Edits to an antibody Fv modelled against a nucleotidyltransferase domain protein

The starting design was an antibody Fv of 229 residues that sat with both its heavy and light chains against the target, a polymerase beta nucleotidyltransferase domain-containing protein from Candidatus Gottesmanbacteria. Every structure and outcome described here is a computed prediction, not a laboratory measurement.

Target sequence: MVPISQEKIHDLCKKNDIAFLGVFGSAARDEYKGDSDVDLLVRYARPKGLFEHSGVALAFESLFGRKVDLVTDGALSKYIRTNVYRDLKPLYGKLQS

Starting design: VH: QVQLQQPGAELVKPGASVKLSCKASGYTFTSYRMHWVKQRPGRGLEWIGRINPRLLSTAYNEKFKSKATLQVDKPSSTAYMQLSSLTSEDSAVYYCARLDRRPTYSVDYWGQGTTLTVSS VL: QAVVTQESALTTSPGETVTLTCRSSTGISGTGYYVNWVQEKPDHLFTGLIGGNNIRVPGVPARFSGSLIGDKAALTITGGQTEDEAIYFCALLGDDFLVFGGGTKLTVL

This is the structural model for those sequences.
Amino acid sequence: MVPISQEKIHDLCKKNDIAFLGVFGSAARDEYKGDSDVDLLVRYARPKGLFEHSGVALAFESLFGRKVDLVTDGALSKYIRTNVYRDLKPLYGKLQS
Amino acid sequence: QVQLQQPGAELVKPGASVKLSCKASGYTFTSYRMHWVKQRPGRGLEWIGRINPRLLSTAYNEKFKSKATLQVDKPSSTAYMQLSSLTSEDSAVYYCARLDRRPTYSVDYWGQGTTLTVSS
Amino acid sequence: QAVVTQESALTTSPGETVTLTCRSSTGISGTGYYVNWVQEKPDHLFTGLIGGNNIRVPGVPARFSGSLIGDKAALTITGGQTEDEAIYFCALLGDDFLVFGGGTKLTVL
């Protein structure tokens, strides 16, 4: 589990109009190594352009102090989508179907 | 010793598809994103898209979303770009380039490029 | 879509200091991207020089430095050498995009 303040995560999500944020991959499975990437699934409450999404990704990199892969649903390969949702642990908001 | 190896040239017919390769060596393939770039005289450099080899997630320049498909083969450490419905406007040199994010945030190593010629 | 603008050409002499500039229609000091500098030498030889606005790629000579100055990004070559004759591209690098400038042809006479 990534040792980051829930308050800091909440504030960043609120500031950036995030409806849902979840962690998946090695961090979600507790297979975490010190410099491992943090894999995040994001859904926004309003559409985000490429520059805005990139800024959010960099903000989470600053918050976690390591490389972050911030992925929207549309950017997930359908071939890994099931595995991602199986491992997914919410950090903010609720996953809507 | 980071190397990105691309074939020097490809010749294809209009309307066909081509799959360009980029074989990586000297580093952990899945730890870095791979970018693809198009170069034409007078048009400068155009970013096509990138792929994260670990997650298979992609992002594309809107101009190329219907033209290019990015893929990888993890066991061979090879990135691929498929270009479809080829026209003369697709004739160009195509590069793969590696992205190193933290701490440098750099596109540090480049392949030598593949010259694609769409004949007719 | 961001438009990245560079000088088309500059001339310098060996030993001189030269500064190449880069501007963006979206502003150069954004929160969603970093400036990159890339060198193209003859026969399509591309090398990354600077990332993260001002961080040299390992192995790049110390004479190359990157900075943000006012509304521009700058690549400064201090004590330029004849082998520095090349085309230099700046680019804006974000998580999901990469936007190149038109490139500056540097001639060293």
């Amino acid at each position: 589990m990534v040792p980051i303040s829930q308050e800091k995560i909440h504030d960043l999500c609120k500031k950036n109009d995030i409806a849902f944020l979840g962690v998946f991959g090695s961090a979600a499975r507790d297979e975490y190594k010190g410099d491992s990437d943090v894999d995040l699934l994001v859904r926004y409450a309003r559409p985000k352009g490429l520059f805005e999404h990139s800024g959010v990704a960099l903000a989470f990199e600053s918050l976690f102090g390591r490389k972050v892969d911030l992925v929207t649903d549309g950017a997930l390969s359908k071939y890994i989508r099931t595995n991602v949702y199986r491992d997914l642990k919410p950090l903010y908001g609720k996953l809507q179907s | 010793q980071v190397q990105l190896q691309q074939p020097g040239a490809e010749l294809v017919k209009p309307g066909a598809s081509v799959k360009l390769s980029c074989k990586a060596s000297g580093y952990t393939f899945t730890s870095y994103r791979m970018h693809w770039v198009k170069q034409r005289p007078g048009r400068g450099l155009e970013w096509i898209g990138r792929i994260n080899p670990r997650l298979l997630s992609t992002a594309y320049n809107e101009k190329f979303k219907s033209k290019a498909t990015l893929q990888v083969d993890k066991p061979s450490s090879t990135a691929y770009m498929q270009l479809s419905s080829l026209t003369s406007e697709d004739s160009a040199v195509y590069y793969c380039a590696r992205l190193d994010r933290r701490p440098t945030y750099s596109v540090d190593y480049w392949g030598q490029g593949t010259t694609l010629t769409v004949s007719s | 879509q961001a438009v990245v603008t560079q000088e088309s050409a500059l001339t310098t002499s060996p030993g001189e200091t030269v500064t190449l500039t880069c501007r963006s229609s979206t502003g150069i000091s954004g929160t969603g991207y970093y400036v990159n500098w890339v060198q193209e030498k003859p026969d399509h030889l591309f090398t990354g020089l600077i990332g993260g606005n001002n961080i040299r790629v390992p192995g790049v000579p110390a004479r190359f430095s990157g900075s943000l100055i006012g509304d521009k990004a700058a690549l400064t070559i201090t004590g330029g050498q004849t082998e520095d004759e090349a085309i230099y591209f700046c680019a804006l690098l974000g998580d999901d995009f990469l936007v190149f400038g038109g490139g500056t042809k540097l001639t060293v006479l």

Residues are numbered sequentially along each chain, not by an antibody scheme. The heavy chain faced an acidic patch. Heavy Arg33 in CDR-H1 formed a salt bridge with target Asp69, a strand residue that also accepted a hydrogen bond from heavy Asn52. Heavy Arg54 in CDR-H2 paired with target Asp37, Asp39 and Asp69, and heavy Arg101 in CDR-H3 with target Asp37, Glu61 and Asp69. The light chain lay along a helical stretch of the target, where light Tyr33, Tyr34 and Phe97 together covered target Leu50, Phe51, Ser54 and Leu58.

The first design was the light D96S mutant; its predicted target binding was enhanced. In CDR-L3, Asp96 had hydrogen bonded to target His53, whereas Ser96 bonded through its backbone to target Ser54, and light Gly32 lost its own backbone bond to that residue. This exchange does not obviously explain the gain, though a small, uncharged side chain may fit more easily against the helix. The design became the parent.

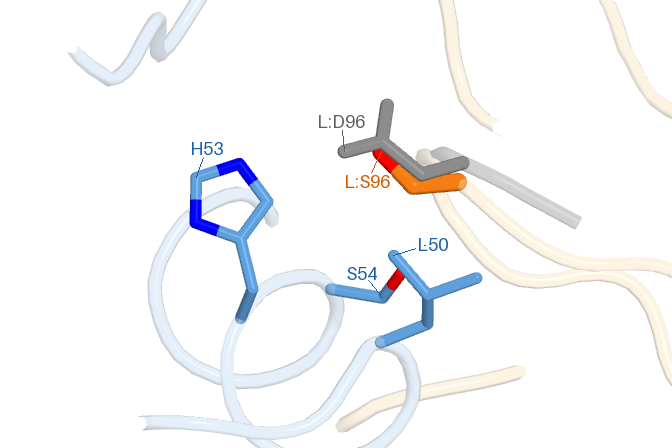
Light D96S, with the old side chain in gray, the new one in orange, and target Leu50, His53 and Ser54 in blue. In every panel, a dashed line is a polar contact in that particular model; some don't hold up in repeat predictions, and the text doesn't count them.

The modelled interaction made by the heavy Y105D variant kept roughly the strength of the parent. Tyr105 in CDR-H3 had rested on target Leu58 and hydrogen bonded to Glu61. The aspartate formed a salt bridge with target Lys67 instead, while heavy Arg54 lost its bridge to target Asp37. The new charge pair may have just offset the losses, and the parent was retained.

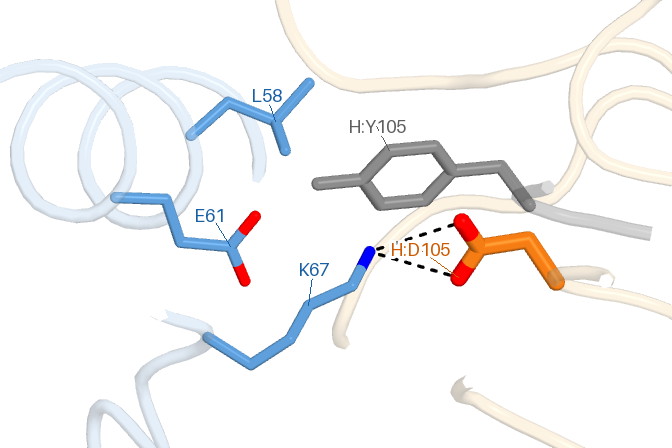
Heavy Y105D with target Leu58, Glu61 and Lys67.

The binder was next modified through heavy L55H/S57G and light F97Y, and its predicted affinity fell sharply. In the parent, heavy Leu55 lay against target Phe24, Asp69 and Ile80, heavy Ser57 against Ala75, and light Phe97 against Leu50, Phe51 and Ser54. The variant could not be placed reliably on the target and was dropped. Added polarity at two largely hydrophobic contacts, or a loop loosened by glycine, could be responsible, but the edits cannot be separated.

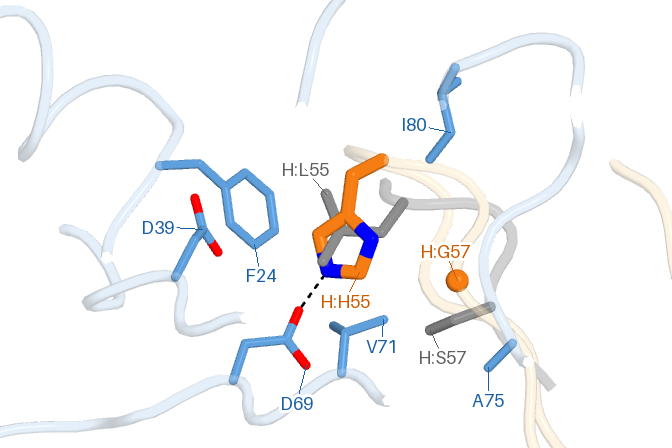
Heavy L55H/S57G with target Phe24, Asp69, Ala75 and Ile80.

Under heavy Y105D and light T31N/D95F, predicted binding was essentially unaffected. Light Phe95 kept the aspartate's contacts with target Ser54 and Ala57 and extended to His53, Asp69 and Leu70. Heavy Asp105 again paired with target Lys67, and light Asn31 gave up a marginal contact with target Gly55. Heavy Arg101, however, lost its salt bridges to target Asp37 and Asp69, which may have cancelled any benefit from the ring's wider packing. The parent stood.

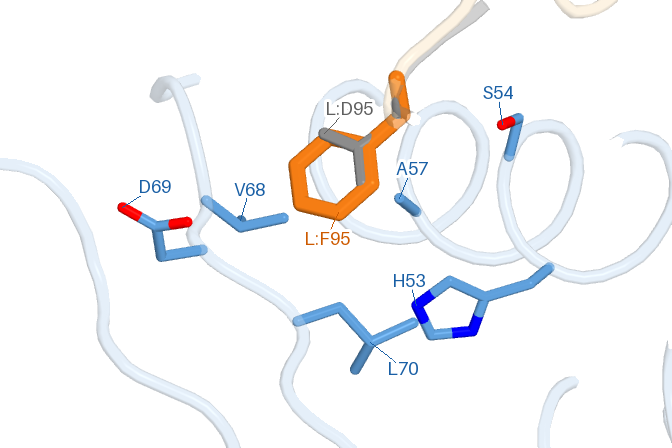
Light D95F among target His53, Ser54, Ala57, Asp69 and Leu70.

In the heavy R33Y mutant, computed target binding was preserved. Tyrosine replaced the salt bridge to target Asp69 with a hydrogen bond, suggesting that this position can do without a positive charge if a donor still reaches the carboxylate. The parent was unchanged.

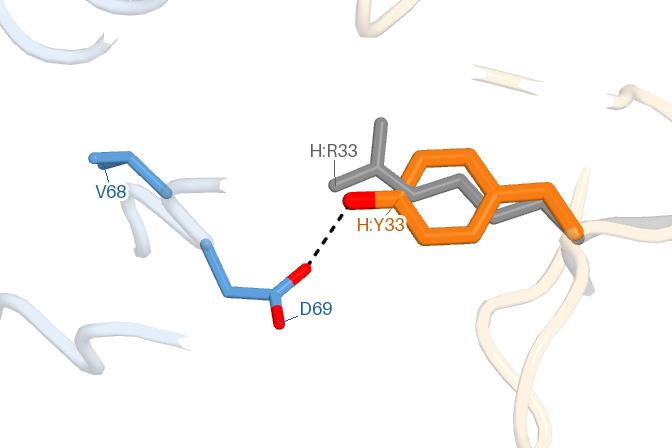
Heavy R33Y beside target Val68 and Asp69.

The interaction made by the variant with heavy R101I and light F97Y was predicted to lose strength against the parent. Heavy Arg101 had bridged target Asp37 and Asp69 and bonded to the backbone of Val68, whereas isoleucine only grazed Glu61. Light Tyr97 still covered target Leu50 and Phe51 but no longer Ser54. Target Asp69 also lost its bridge to heavy Arg54 and lay near the like charge of light Asp95. Poorer compensation of the acidic patch is a plausible cause, although neither edit was tested alone. Both were discarded.

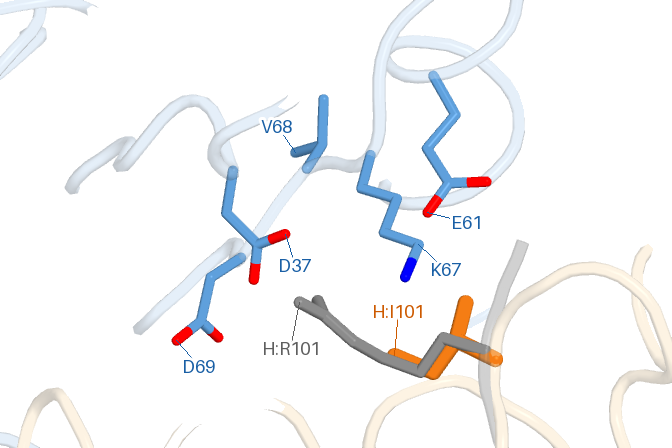
Heavy R101I with target Asp37, Glu61, Val68 and Asp69.

When the binder was modified through heavy R54F, its expected affinity fell steeply. Arg54 had engaged target Asp37, Asp39 and Asp69 together, and with phenylalanine no dependable binding arrangement emerged. An aromatic ring offers carboxylates neither a countercharge nor hydrogen bond donors, so the edit probably removed an anchor of the interface. The arginine was kept.

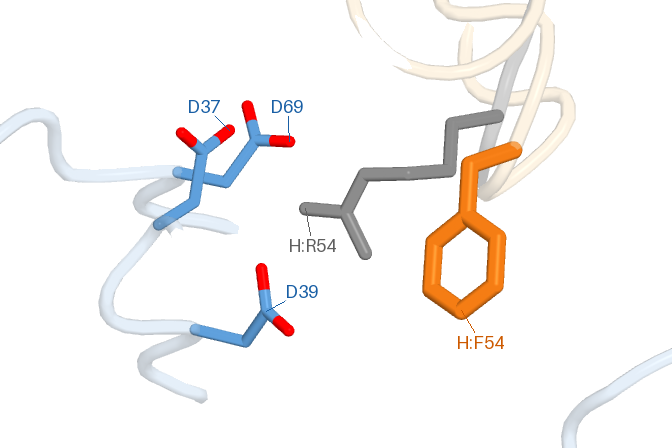
Heavy R54F with target Asp37, Asp39 and Asp69.

Under heavy R33Y/R101Y and light S96Y, modelled binding was far worse. Heavy Tyr33 hydrogen bonded to target Asp69 as before, and light Tyr96 added packing against target His53 and Ser54 and a bond to the backbone of Leu70. Heavy Tyr101 leaned on target Lys67 but made none of the arginine's salt bridges or its bond to Val68. Since R33Y alone had been neutral, suspicion falls on the missing charge at heavy 101, the bulk at light 96, or both. The design was set aside.

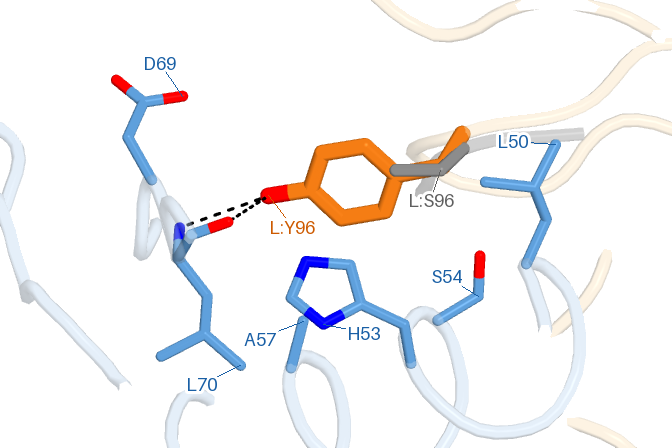
Light S96Y with target His53, Ser54 and Leu70.

The next mutant carried heavy Y105N and light S96N; its predicted target binding was diminished. Heavy Asn105 traded the tyrosine's contacts with target Leu58 and Glu61 for a hydrogen bond to Lys67. Light Asn96 lost the backbone bond to target Ser54 and only brushed the helix. Either change could account for the decline, which came despite a new salt bridge from heavy Arg102 to target Asp37. Neither edit was kept.

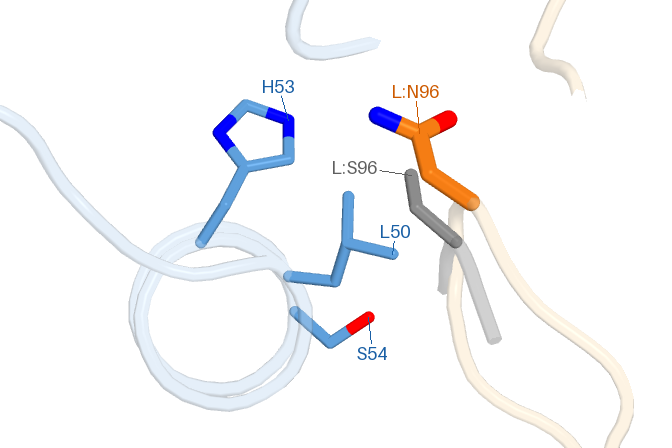
Light S96N with target Leu50, His53 and Ser54.

The computed interaction made by the variant with heavy R54H and light G94N lost a great deal of strength against the parent. Its position on the target was uncertain, and it was not pursued. Histidine is shorter than arginine and mostly neutral, so it is unlikely to span the target's aspartate cluster, a reading consistent with R54F. Light Gly94 had scarcely met target Ser54, but a side chain there may also have disturbed CDR-L3.

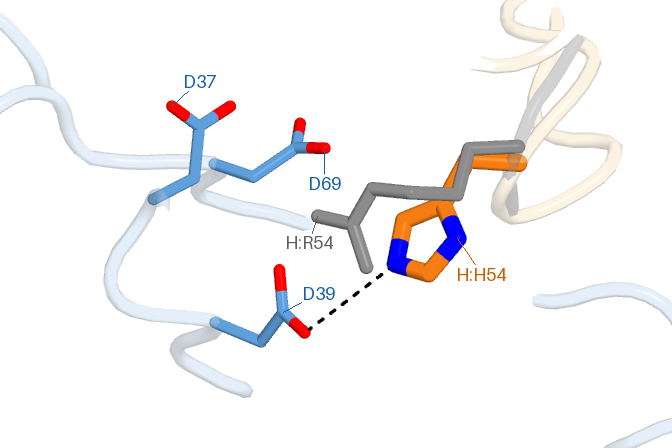
Heavy R54H with target Asp37, Asp39 and Asp69.

With the binder modified through heavy S57A, predicted affinity held steady. Ser57 had sat against target Ala75, and alanine made only glancing contact with Val71 and Ala75. The hydroxyl therefore seemed to contribute little, and the parent remained in place.

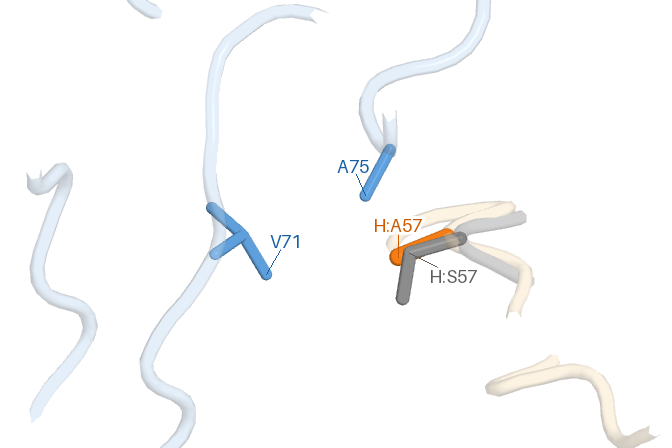
Heavy S57A near target Val71 and Ala75.

Under heavy R33L, binding was predicted to be far worse. The parent's arginine had paired with target Asp69, and the leucine variant gave no well-defined complex. Set beside the tolerated tyrosine, this suggests that a nonpolar side chain, unable to hydrogen bond, is a poor neighbour for that carboxylate. The edit was rejected.

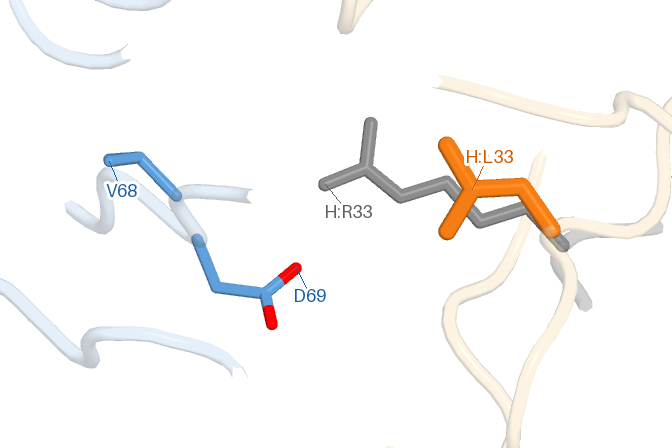
Heavy R33L beside target Val68 and Asp69.

In the mutant combining heavy R33Y and light D95H, modelled target binding was enhanced. Heavy Tyr33 again bonded to target Asp69. Light His95 kept the contacts with target Ser54 and Ala57, reached Leu70, and hydrogen bonded to the backbone of Val68 and Leu70. Because R33Y alone had been neutral in the same parent, the gain points to His95, at least alongside heavy Tyr33. Its imidazole can satisfy backbone groups of the target strand as phenylalanine cannot, and removing a negative charge near target Asp69 may also have helped. This design became the parent.

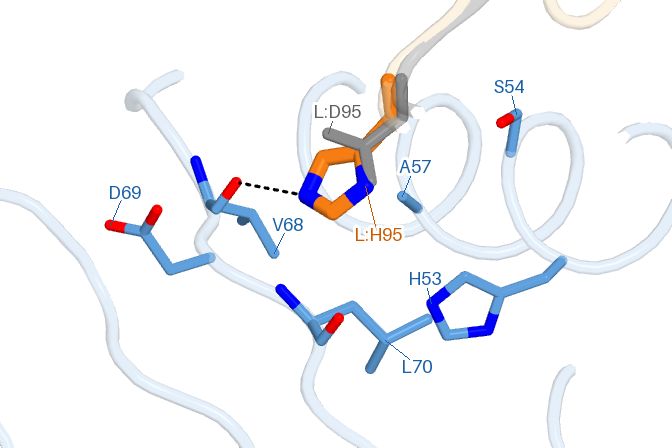
Light D95H among target Ser54, Ala57, Val68, Asp69 and Leu70.

The predicted interaction made by the variant with heavy S57A and light I28A kept the strength of this new parent. Heavy residue 57 lay against target Val71 as either serine or alanine, and light residue 28 in CDR-L1 had no lasting contact with the target in either form. Neither edit was carried forward.

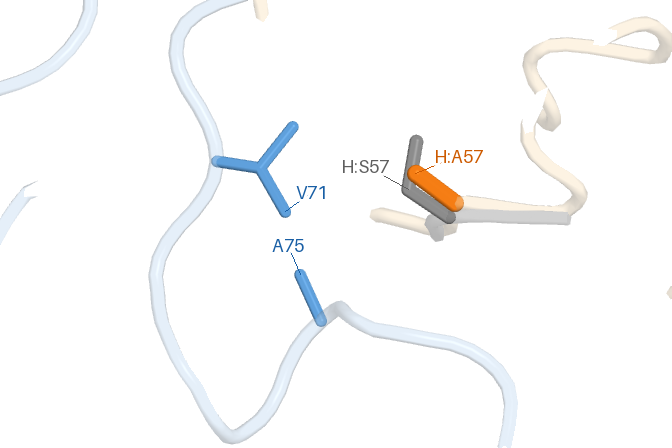
Heavy S57A with target Val71 and Ala75.

The binder was then modified through heavy S57A and light V57I, and its computed affinity held steady. Heavy Ala57 again preserved the contact with target Val71. Light residue 57 in CDR-L2 did not consistently touch the target before or after, which probably explains why an extra methyl group made no evident difference. The parent was retained.

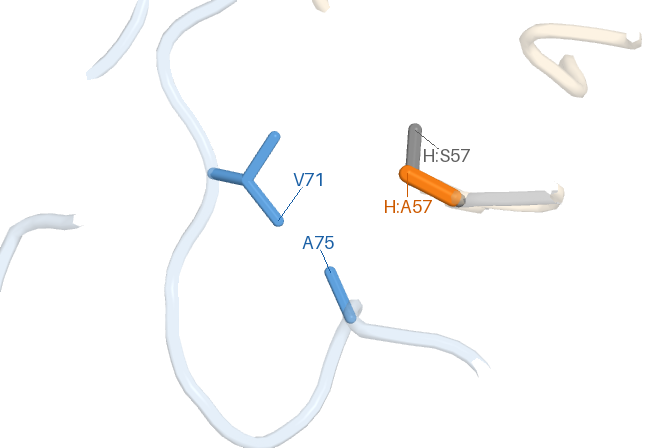
Heavy S57A alongside target Val71 and Ala75.

Under heavy L56Y/S57A/Y105D, predicted binding was better. Leu56 in CDR-H2 had contacted target Ser77, and the larger tyrosine also reached Ile80, while heavy Ala57 stayed on target Val71. Heavy Asp105 exchanged the contacts with target Leu58 and Glu61 for a salt bridge to Lys67. Heavy Arg101 gained a bridge to target Glu61 and a backbone hydrogen bond to Lys67, although heavy Arg54 lost its bridge to target Asp37. S57A and Y105D had been neutral earlier, making Tyr56 a plausible contributor, but it was never tested alone and the edits may have acted together. All three were kept.

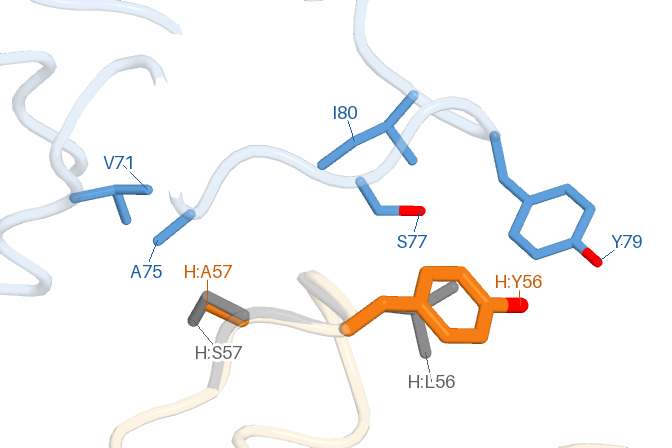
Heavy L56Y/S57A with target Val71, Ala75, Ser77, Tyr79 and Ile80.

In the heavy Y33S mutant, expected target binding was diminished. The hydrogen bond to target Asp69 disappeared, and serine found no stable contact in its place. Light His95 now touched that aspartate without making up the loss. Serine has a hydroxyl, as tyrosine does, but is probably too short to deliver it to the carboxylate, and the edit was dropped.

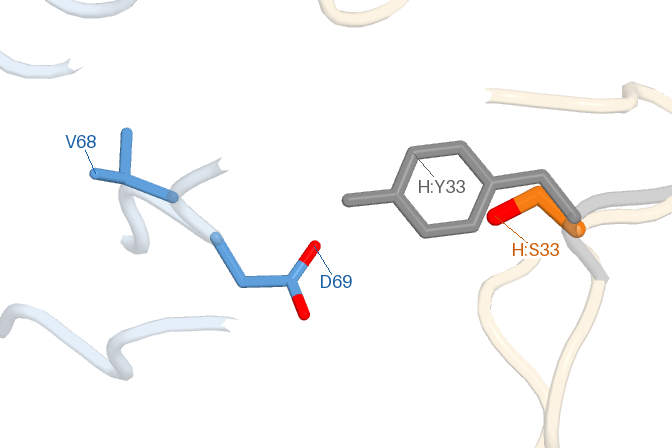
Heavy Y33S beside target Val68 and Asp69.

The best design overall carried heavy R33Y/L56Y/S57A/Y105D and light D95H/D96S. It was predicted to bind far better than the starting design, and its interface was modelled with confidence.

Final design: VH: QVQLQQPGAELVKPGASVKLSCKASGYTFTSYYMHWVKQRPGRGLEWIGRINPRLYATAYNEKFKSKATLQVDKPSSTAYMQLSSLTSEDSAVYYCARLDRRPTDSVDYWGQGTTLTVSS VL: QAVVTQESALTTSPGETVTLTCRSSTGISGTGYYVNWVQEKPDHLFTGLIGGNNIRVPGVPARFSGSLIGDKAALTITGGQTEDEAIYFCALLGHSFLVFGGGTKLTVL

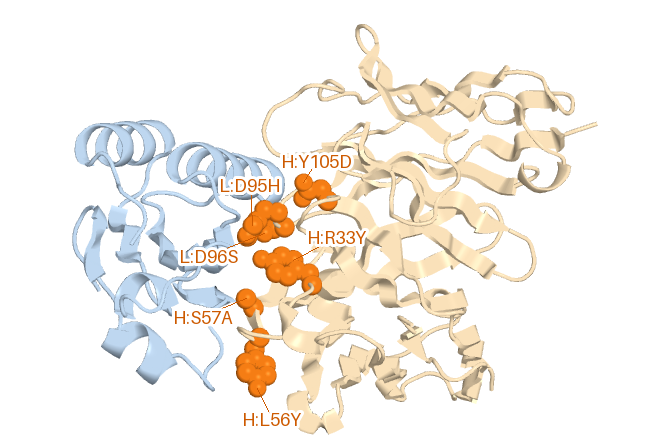
The whole final complex, with the target in pale blue, the binder in pale orange and the side chains that differ from the start as orange spheres.

The predictions favor a binder that meets target Asp37, Asp39 and especially Asp69 with positive charge and hydrogen bond donors. That means arginine at heavy 54, a long donor such as tyrosine or arginine at heavy 33, and probably arginine at heavy 101, which was replaced only alongside other edits. In CDR-L3 they favor serine at light 96 against the target helix, and histidine at light 95 to bond with the backbone of the neighbouring strand. Hydrophobic contacts surround this polar centre, with heavy Leu55 on target Phe24 and Ile80 and light-chain aromatics on target Leu50, Phe51 and Leu58. Heavy Tyr56, Ala57 and Asp105 are favored as a set.

The predictions argue against nonpolar or short side chains at heavy 33, against giving up the arginines that face the acidic patch, and against aspartate at light 95 or 96. Extra contacts from phenylalanine or tyrosine at those light positions brought no net predicted gain in designs that also lost the salt bridges of heavy Arg101.